# Fitting a nanobody to a MoaD/ThiS family protein

How do you cover a greasy patch while satisfying the charges around it? That is the problem posed by this MoaD/ThiS family protein from Thermoprotei, whose site mixes nonpolar side chains on strands and loops with exposed backbone and both acidic and basic groups. All structures and outcomes here are computed predictions, plausible but untested by experiment.

Target sequence: MTLIKFYGYYREKIGENSIEVRGAYTLQELLEKLKEELKEKKEILFEDGKLKRNILLAVNDDLVSLDNIAEVYISDKDTVSIMPLPSGG

Starting nanobody: QVQLQESGGGLVQAGGSLRLSCTVSGRTSGVSTMGWFRQAAGKGREFVAAMFLLLSTTYHTDSVKGRFTISKDSAKNTMYLQMNSLKPEDTAVYYCAHVDDVYSEIRLSEVLNWGQGTQVTVSS

The predicted pose of the binder on its target:
């Protein structure tokens, strides 16, 4: 299972530190499965079916461009981090 | 478990400089915020500066802007606080702090791990 971790505002609003997802081979597939898992809470992360533009996305501490998610492959040992931009508290 | 060890404190004349170091051991992650707090005698612990490690973005409290600079050396797992133009009111015990979340300013209640502190004394 791939581990998705939430940080800052997203951790607070989703109410979970992490969610595990099965059966995704690309980051795009993973995010689509996450959208389904979140149900009504998906609007915290998604706008018009896509991740909000101010999200920082990383795989194992390596930042990923939101434009490249279909080209990023993931495995069961990977951690995907969803973060806000750092701003004052 | 993250462990933090500060060094570099000491006695310095007003107008002088010191560089504090915080060596990090244990499990590390780029998705962390590290920072510095200080505590003057008889006062509470107050925020000084922080860095979100993944982006190396920094935030400094107003009283130290332009005088203090937070930085890191990832190869040495070490964070620094370069303190220039020191004033007697900068006299305090300085603490390294770690949070496993994304922050600019770290609130005291959010800190997961503290170092043991290093004394900085600025004489007039």
């Amino acid at each position: 299972m791939t581990l998705i971790k939430f940080y800052g505002y997203y951790r607070e609003k989703i109410g979970e530190n992490s969610i595990e997802v099965r059966g995704a081979y690309t980051l795009q597939e993973l995010l689509e499965k996450l959208k389904e898992e979140l149900k009504e809470k998906k609007e915290i992360l998604f706008e018009d079916g896509k991740l909000k533009r101010n999200i920082l996305l990383a795989v194992n501490d390596d930042l990923v461009s939101l434009d490249n998610i279909a080209e990023v492959y993931i495995s069961d040992k990977d951690t995907v981090s969803i973060m806000p931009l750092p701003s004052g508290g | 478990q993250v462990q933090l060890q500060e060094s570099g404190g000491g006695l310095v004349q007003a107008g002088g400089s010191l560089r504090l170091s915080c060596t990090v051991s244990g499990r590390t992650s780029g998705v962390s915020t590290m920072g510095w707090f200080r505590q003057a005698a008889g006062k509470g612990r107050e925020f000084v500066a922080a860095m979100f490690l993944l982006l190396s973005t920094t935030y400094h409290t107003d009283s130290v802007k332009g005088r203090f600079t937070i930085s890191k050396d990832s190869a040495k797992n070490t964070m620094y606080l370069q303190m220039n133009s020191l004033k007697p009111e900068d006299t305090a015990v300085y603490y390294c702090a770690h949070v496993d979340d994304v922050y600019s300013e770290i609130r005291l209640s959010e800190v997961l791990n503290w170092g043991q502190g290093t004394q900085v004394t600025v004489s007039s």

Numbering is sequential along each chain, not by an antibody scheme. Residues belong to the nanobody unless labelled as the target's. Each variant is built on and compared with the working design, the best so far.

## 1. F52N

Status of F52N: predicted affinity falls far below that of the starting design. Phe52 in CDR2 rests against target Pro86, whereas the asparagine variant has no reliable pose. Aromatic rings pack well against proline, and a small polar amide is probably a poor substitute.

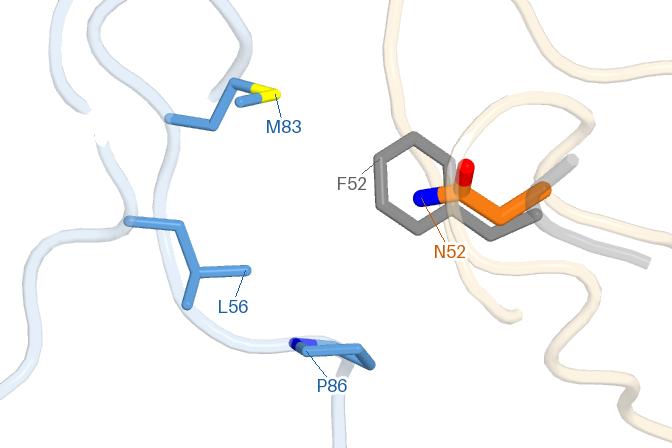
F52N, with the old side chain in gray, the new in orange, and target Leu56, Met83 and Pro86 in blue. Dashes in these pictures mark polar contacts in a single prediction; only those that persist from model to model count as bonds in the text.

## 2. F52M/V102I

Consider F52M/V102I, which is predicted to worsen binding. Phe52 and CDR3's Val102 both cover target Pro86, with the valine also reaching target Met83. Met52 only grazes target Met83, Ile102 only grazes target Gly8, and Ser104 loses its hydrogen bond to target Ser87. Both replacements are hydrophobic, so shape seems to matter too.

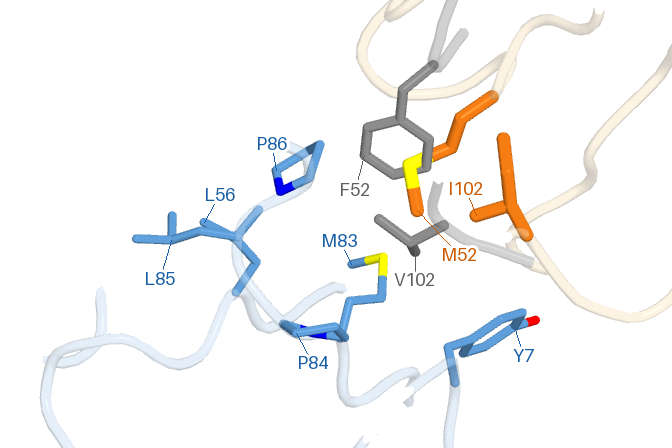
F52M/V102I with target Tyr7, Leu56, Met83 and Pro86.

## 3. L54F/D101S

For mutant L54F/D101S, modelled binding is diminished. In a shifted pose, Phe54 keeps leucine's contacts with target Asp61 and Met83 but trades target Leu63 for Ala58. Ser101 gives up everything Asp101 supplies: packing against target Tyr7, a hydrogen bond to the target's Gly8 backbone and a salt bridge to target Arg11. Asp100 takes over that bridge, apparently without making up the losses.

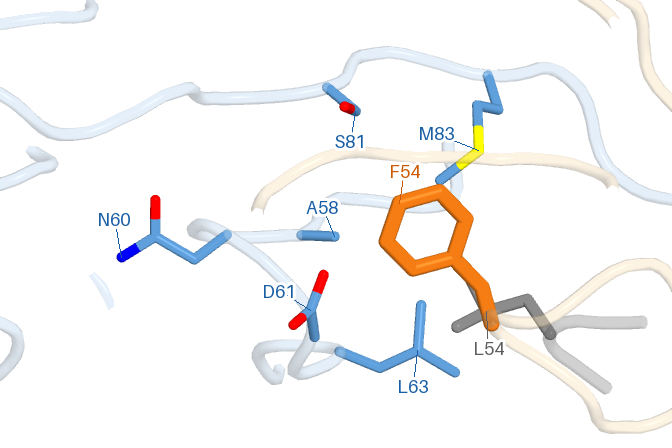
L54F with target Ala58, Asp61, Leu63 and Met83.

## 4. V31H

Status of V31H: computed affinity is lower than the working design's. Val31 in CDR1 sits against target Tyr7 and Met83, and with histidine no dependable pose emerges. A larger, more polar ring may fit this nonpolar spot badly.

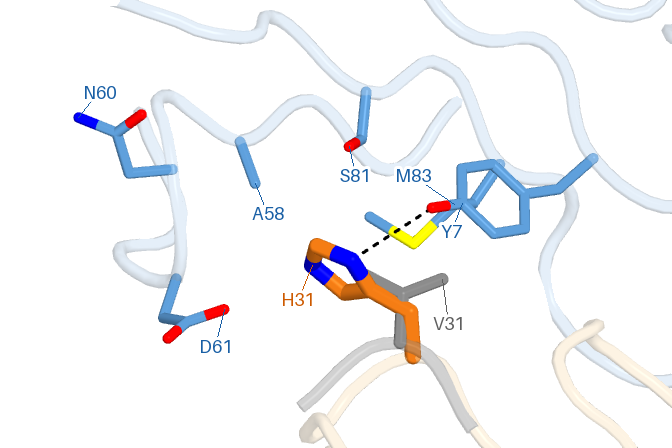
V31H with target Tyr7, Ser81 and Met83.

## 5. L55I/T57Y

Consider L55I/T57Y, which is expected to improve binding and becomes the working design. Thr57 hardly reaches target Pro86, but Tyr57 covers target Leu56 and Pro86, the former partners of Leu55. Ile55 moves to target Asp61 and Met83 as the pose shifts.

Tyr59 also gains target Pro86, and Val102 forms a backbone hydrogen bond with target Gly8, while Val31 and Leu54 lose some packing. Broader aromatic coverage is a plausible benefit, though neither mutation is tested alone.

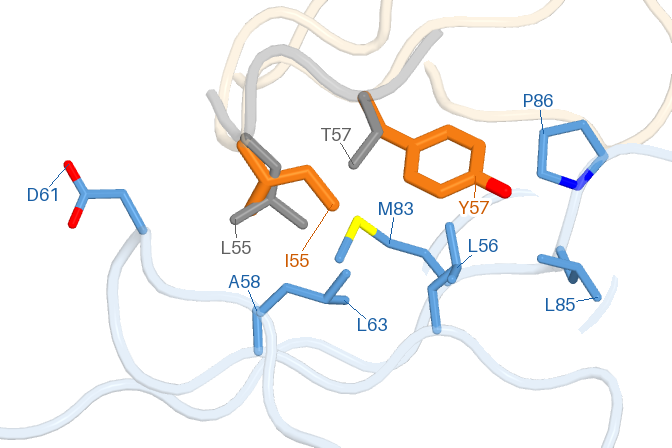
L55I/T57Y, with the old binder laid onto the new pose, beside target Leu56, Asp61, Met83 and Pro86.

## 6. G30Y

For mutant G30Y, predicted binding is about the same, and the working design keeps glycine. Neither residue makes a lasting target contact from this CDR1 position in the current pose, so the ring seems merely tolerated.

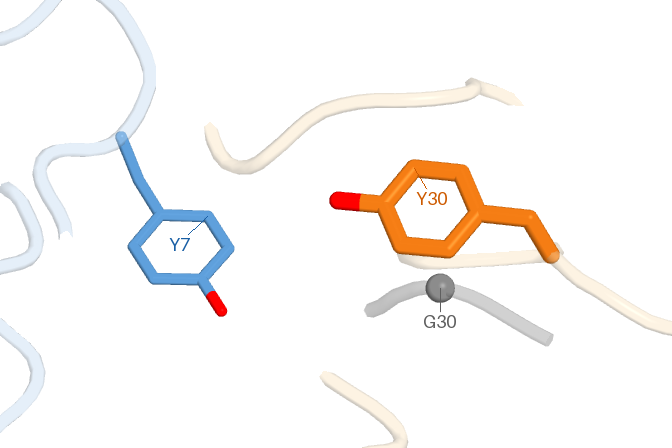
G30Y with target Tyr7.

## 7. Y103K

Status of Y103K: modelled affinity drops. Tyr103 in CDR3 lies against target Gly8, while lysine forms a salt bridge with target Glu12. Meanwhile Val31 loses target Tyr7, and Val102 loses its hydrogen bond to target Gly8 and its packing with target Pro84. Here the charge pair apparently cannot repay those losses.

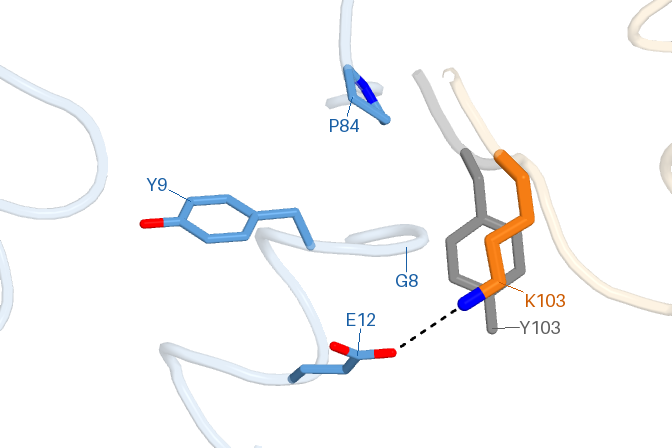
Y103K with target Gly8, Glu12 and Pro84.

## 8. V31R/I55M/D101T

Consider V31R/I55M/D101T, which is predicted to weaken binding greatly and yields no trustworthy pose. It puts a long cation where Val31 meets target Tyr7, reshapes the side chain facing target Asp61 and Met83, and removes the carboxylate serving target Gly8 and Arg11. Any of these could contribute.

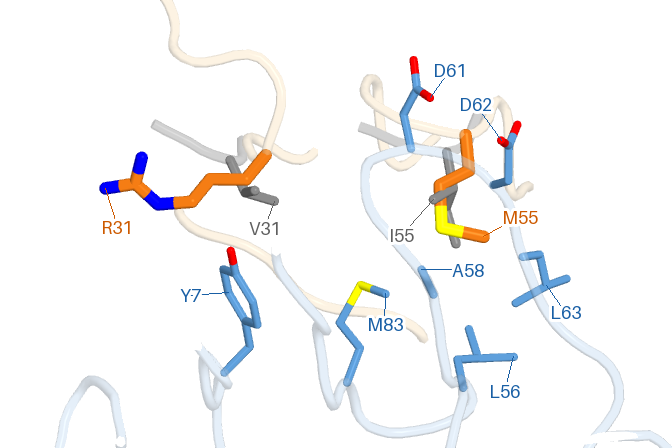
V31R/I55M, laid onto the earlier design's pose, with target Tyr7, Asp61 and Met83.

## 9. Y59F

For mutant Y59F, computed binding is enhanced, and Phe59 joins the working design. Either ring at this CDR2 position contacts target Pro86. Dropping the hydroxyl may make the ring easier to bury, but the contacts themselves don't explain the gain.

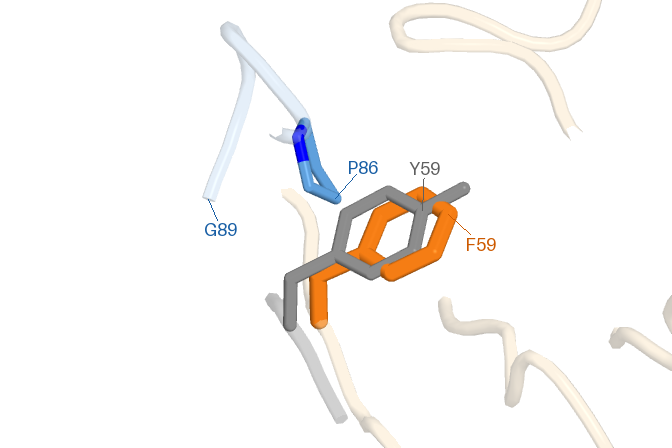
Y59F with target Pro86 and Gly89.

## 10. G30Y/F52W/S104T

Status of G30Y/F52W/S104T: predicted affinity is roughly retained, and the set is not adopted. The pose shifts, bringing Tyr30 onto target Asn60, Asp61 and Thr79. Trp52 keeps target Pro86 and exchanges target Leu56 for Leu85. Thr104 only brushes target Pro86, lacking serine's backbone hydrogen bond to target Ser87. Gains and losses appear to cancel.

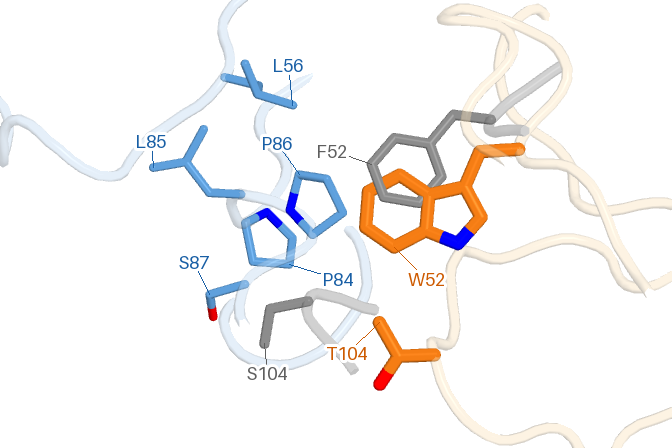
F52W/S104T with target Leu56, Leu85, Pro86 and Ser87.

## 11. G30Y/S104T

Consider G30Y/S104T, which is expected to worsen binding. Tyr30 finds no stable partner. Thr104 lies along target Pro84, Leu85 and Pro86, but again misses the hydrogen bond to target Ser87. Since G30Y alone is neutral in variant 6, threonine is the likelier cause, perhaps because its branch disturbs the backbone pairing.

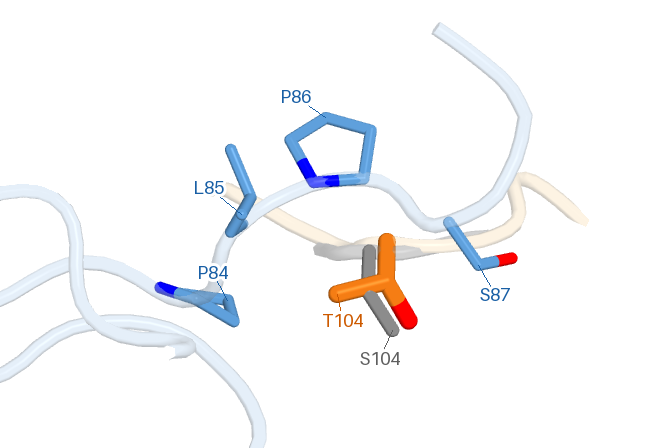
S104T with target Pro84, Leu85, Pro86 and Ser87.

## 12. Y57W/D101V/S104L

For mutant Y57W/D101V/S104L, modelled binding is sharply diminished, with no convincing pose. The ring facing target Leu56 and Pro86 grows, while nonpolar residues replace the polar partners of target Gly8, Arg11 and Ser87. Leaving those groups unsatisfied could be costly, although the three effects can't be separated.

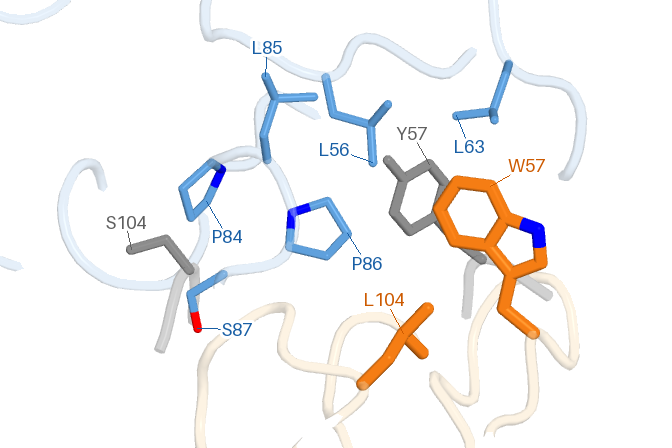
Y57W/S104L with target Leu56, Pro86 and Ser87.

## 13. G30Y/F52W

Status of G30Y/F52W: computed affinity is far below the working design's. The pose moves and Tyr30 reaches target Asp61, but Trp52 holds only target Pro86. Positions 52 and 57 both release target Leu56, and Ile55 leaves target Asp61 and Met83 for Leu63. The bulkier ring may disrupt more packing than it adds. Variant 10 differs only by S104T, so threonine helps in this setting.

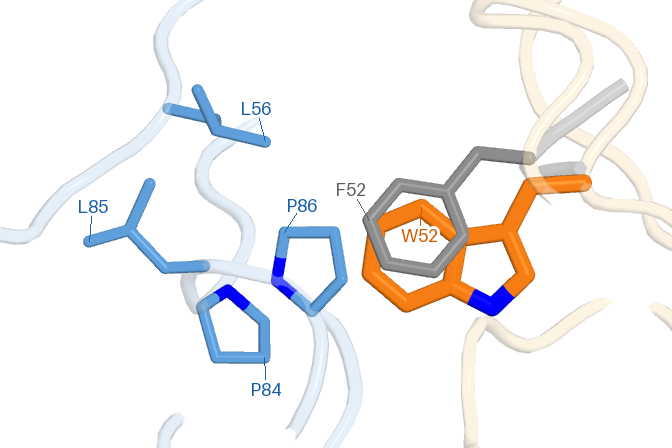
F52W with target Leu56, Pro84, Leu85 and Pro86.

## 14. G30Y/F52W/Y103K

Consider G30Y/F52W/Y103K, which is predicted to improve binding; all three mutations enter the working design. In the shifted pose, Trp52 spans target Pro84, Leu85 and Pro86. Tyr30 leans on target Asp61 and hydrogen-bonds to it through the backbone, while Lys103 swaps tyrosine's contact with target Gly8 for a salt bridge to target Glu12. Val31 gains target Ser81 and Met83, and Leu54 gains target Leu63.

Only Y103K separates this from variant 13, so a mutation that hurts alone helps here. The salt bridge may favor a pose in which the tryptophan fits.

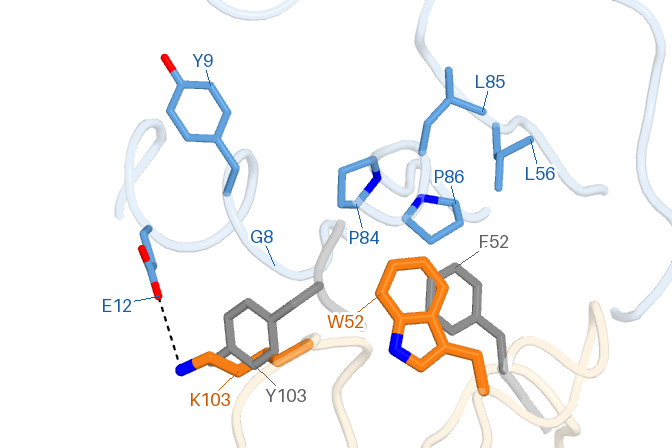
F52W/Y103K with target Glu12, Pro84, Leu85 and Pro86.

## 15. S32L/S104T

For mutant S32L/S104T, expected binding is diminished. Position 32 in CDR1 has no persistent target contact either way. Ser104 hydrogen-bonds to target Ser87, whereas Thr104 disengages. That is the visible loss, though an indirect effect of Leu32 remains possible.

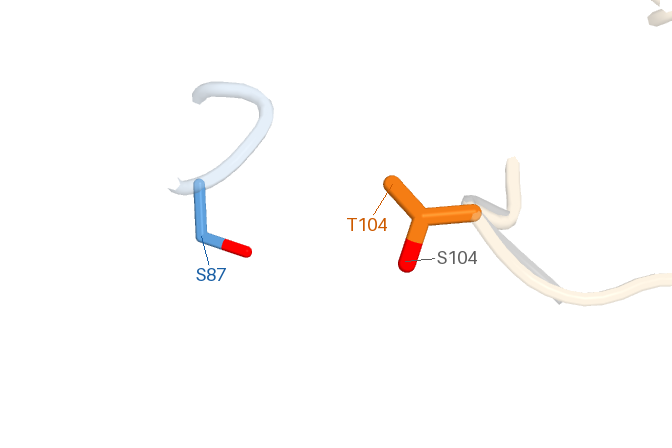
S104T with target Ser87.

## 16. I55L/S109E

Status of I55L/S109E: predicted affinity declines. Ile55 now touches target Leu56 and Pro86, but leucine keeps only the proline, although Val102 gains target Pro84. Position 109 in CDR3 makes no sustained contact as either residue. Isoleucine's branching may fit better, but the added charge could also matter.

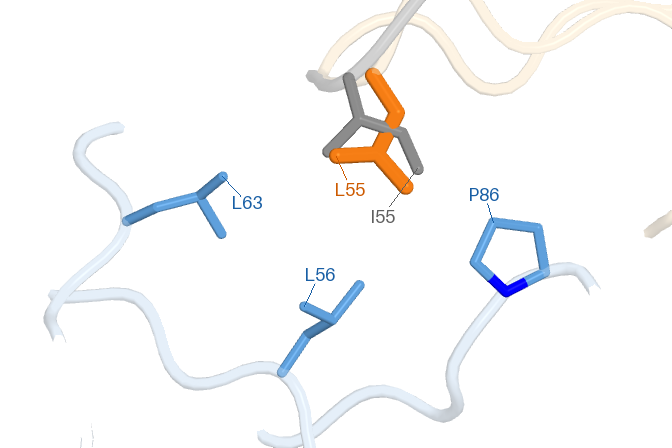
I55L with target Leu56, Leu63 and Pro86.

## 17. L54G/D100L/V102S

Consider L54G/D100L/V102S, which is modelled to bind far more weakly and has no reliable pose. Glycine deletes the side chain covering target Asp61, Leu63 and Met83, and serine puts a hydroxyl where Val102 meets target Tyr7 and Met83. Stripping that packing is probably costly. Asp100 bonds to target Arg11 through its backbone, so leucine's effect there is harder to judge.

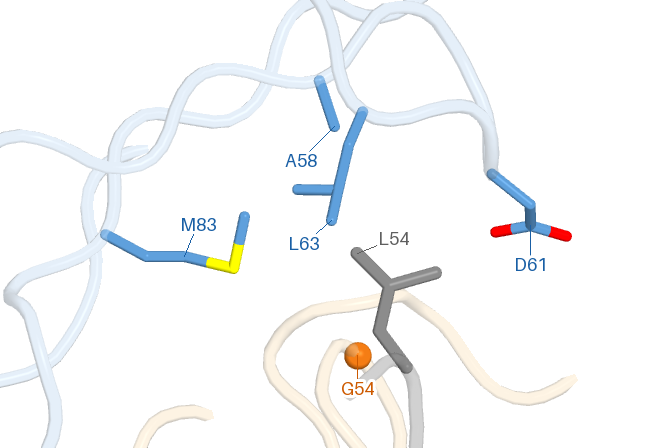
L54G, laid onto the earlier design's pose, with target Asp61, Leu63 and Met83.

## What this target wants

The best design is variant 14, carrying G30Y/F52W/L55I/T57Y/Y59F/Y103K. It is predicted to bind far better than the start, with a confidently modelled interface.

Final nanobody: QVQLQESGGGLVQAGGSLRLSCTVSGRTSYVSTMGWFRQAAGKGREFVAAMWLLISYTFHTDSVKGRFTISKDSAKNTMYLQMNSLKPEDTAVYYCAHVDDVKSEIRLSEVLNWGQGTQVTVSS

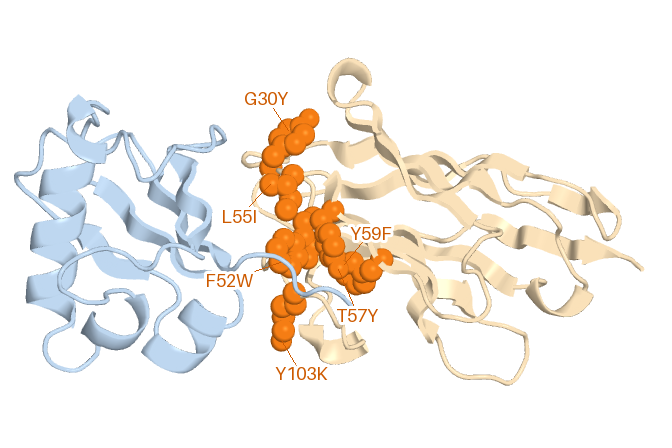
The final complex, with the target pale blue, the nanobody pale orange and side chains that differ from the start as orange spheres.

The predictions favor aromatic cover around target Pro86, supplied by Trp52 and Tyr57 with Ile55 alongside, and they prefer phenylalanine to tyrosine at 59. Around target Tyr7, Leu63 and Met83, they favor the aliphatic side chains of Val31, Leu54 and Val102.

The favored design also answers the polar rim. Ser29 and the Tyr30 backbone bond to target Asp61, Asp101 serves target Gly8 and Arg11, Lys103 pairs with target Glu12, and Ser104 bonds to target Ser87.

The predictions argue against polar replacements at 31 and 52. Variants that lose Asp101 all fare worse, as do most that enlarge Ser104, though each carries other mutations too. Above all, treat Tyr30, Trp52 and Lys103 as a set: their predicted benefit appears together, and none of the subsets tried delivers it.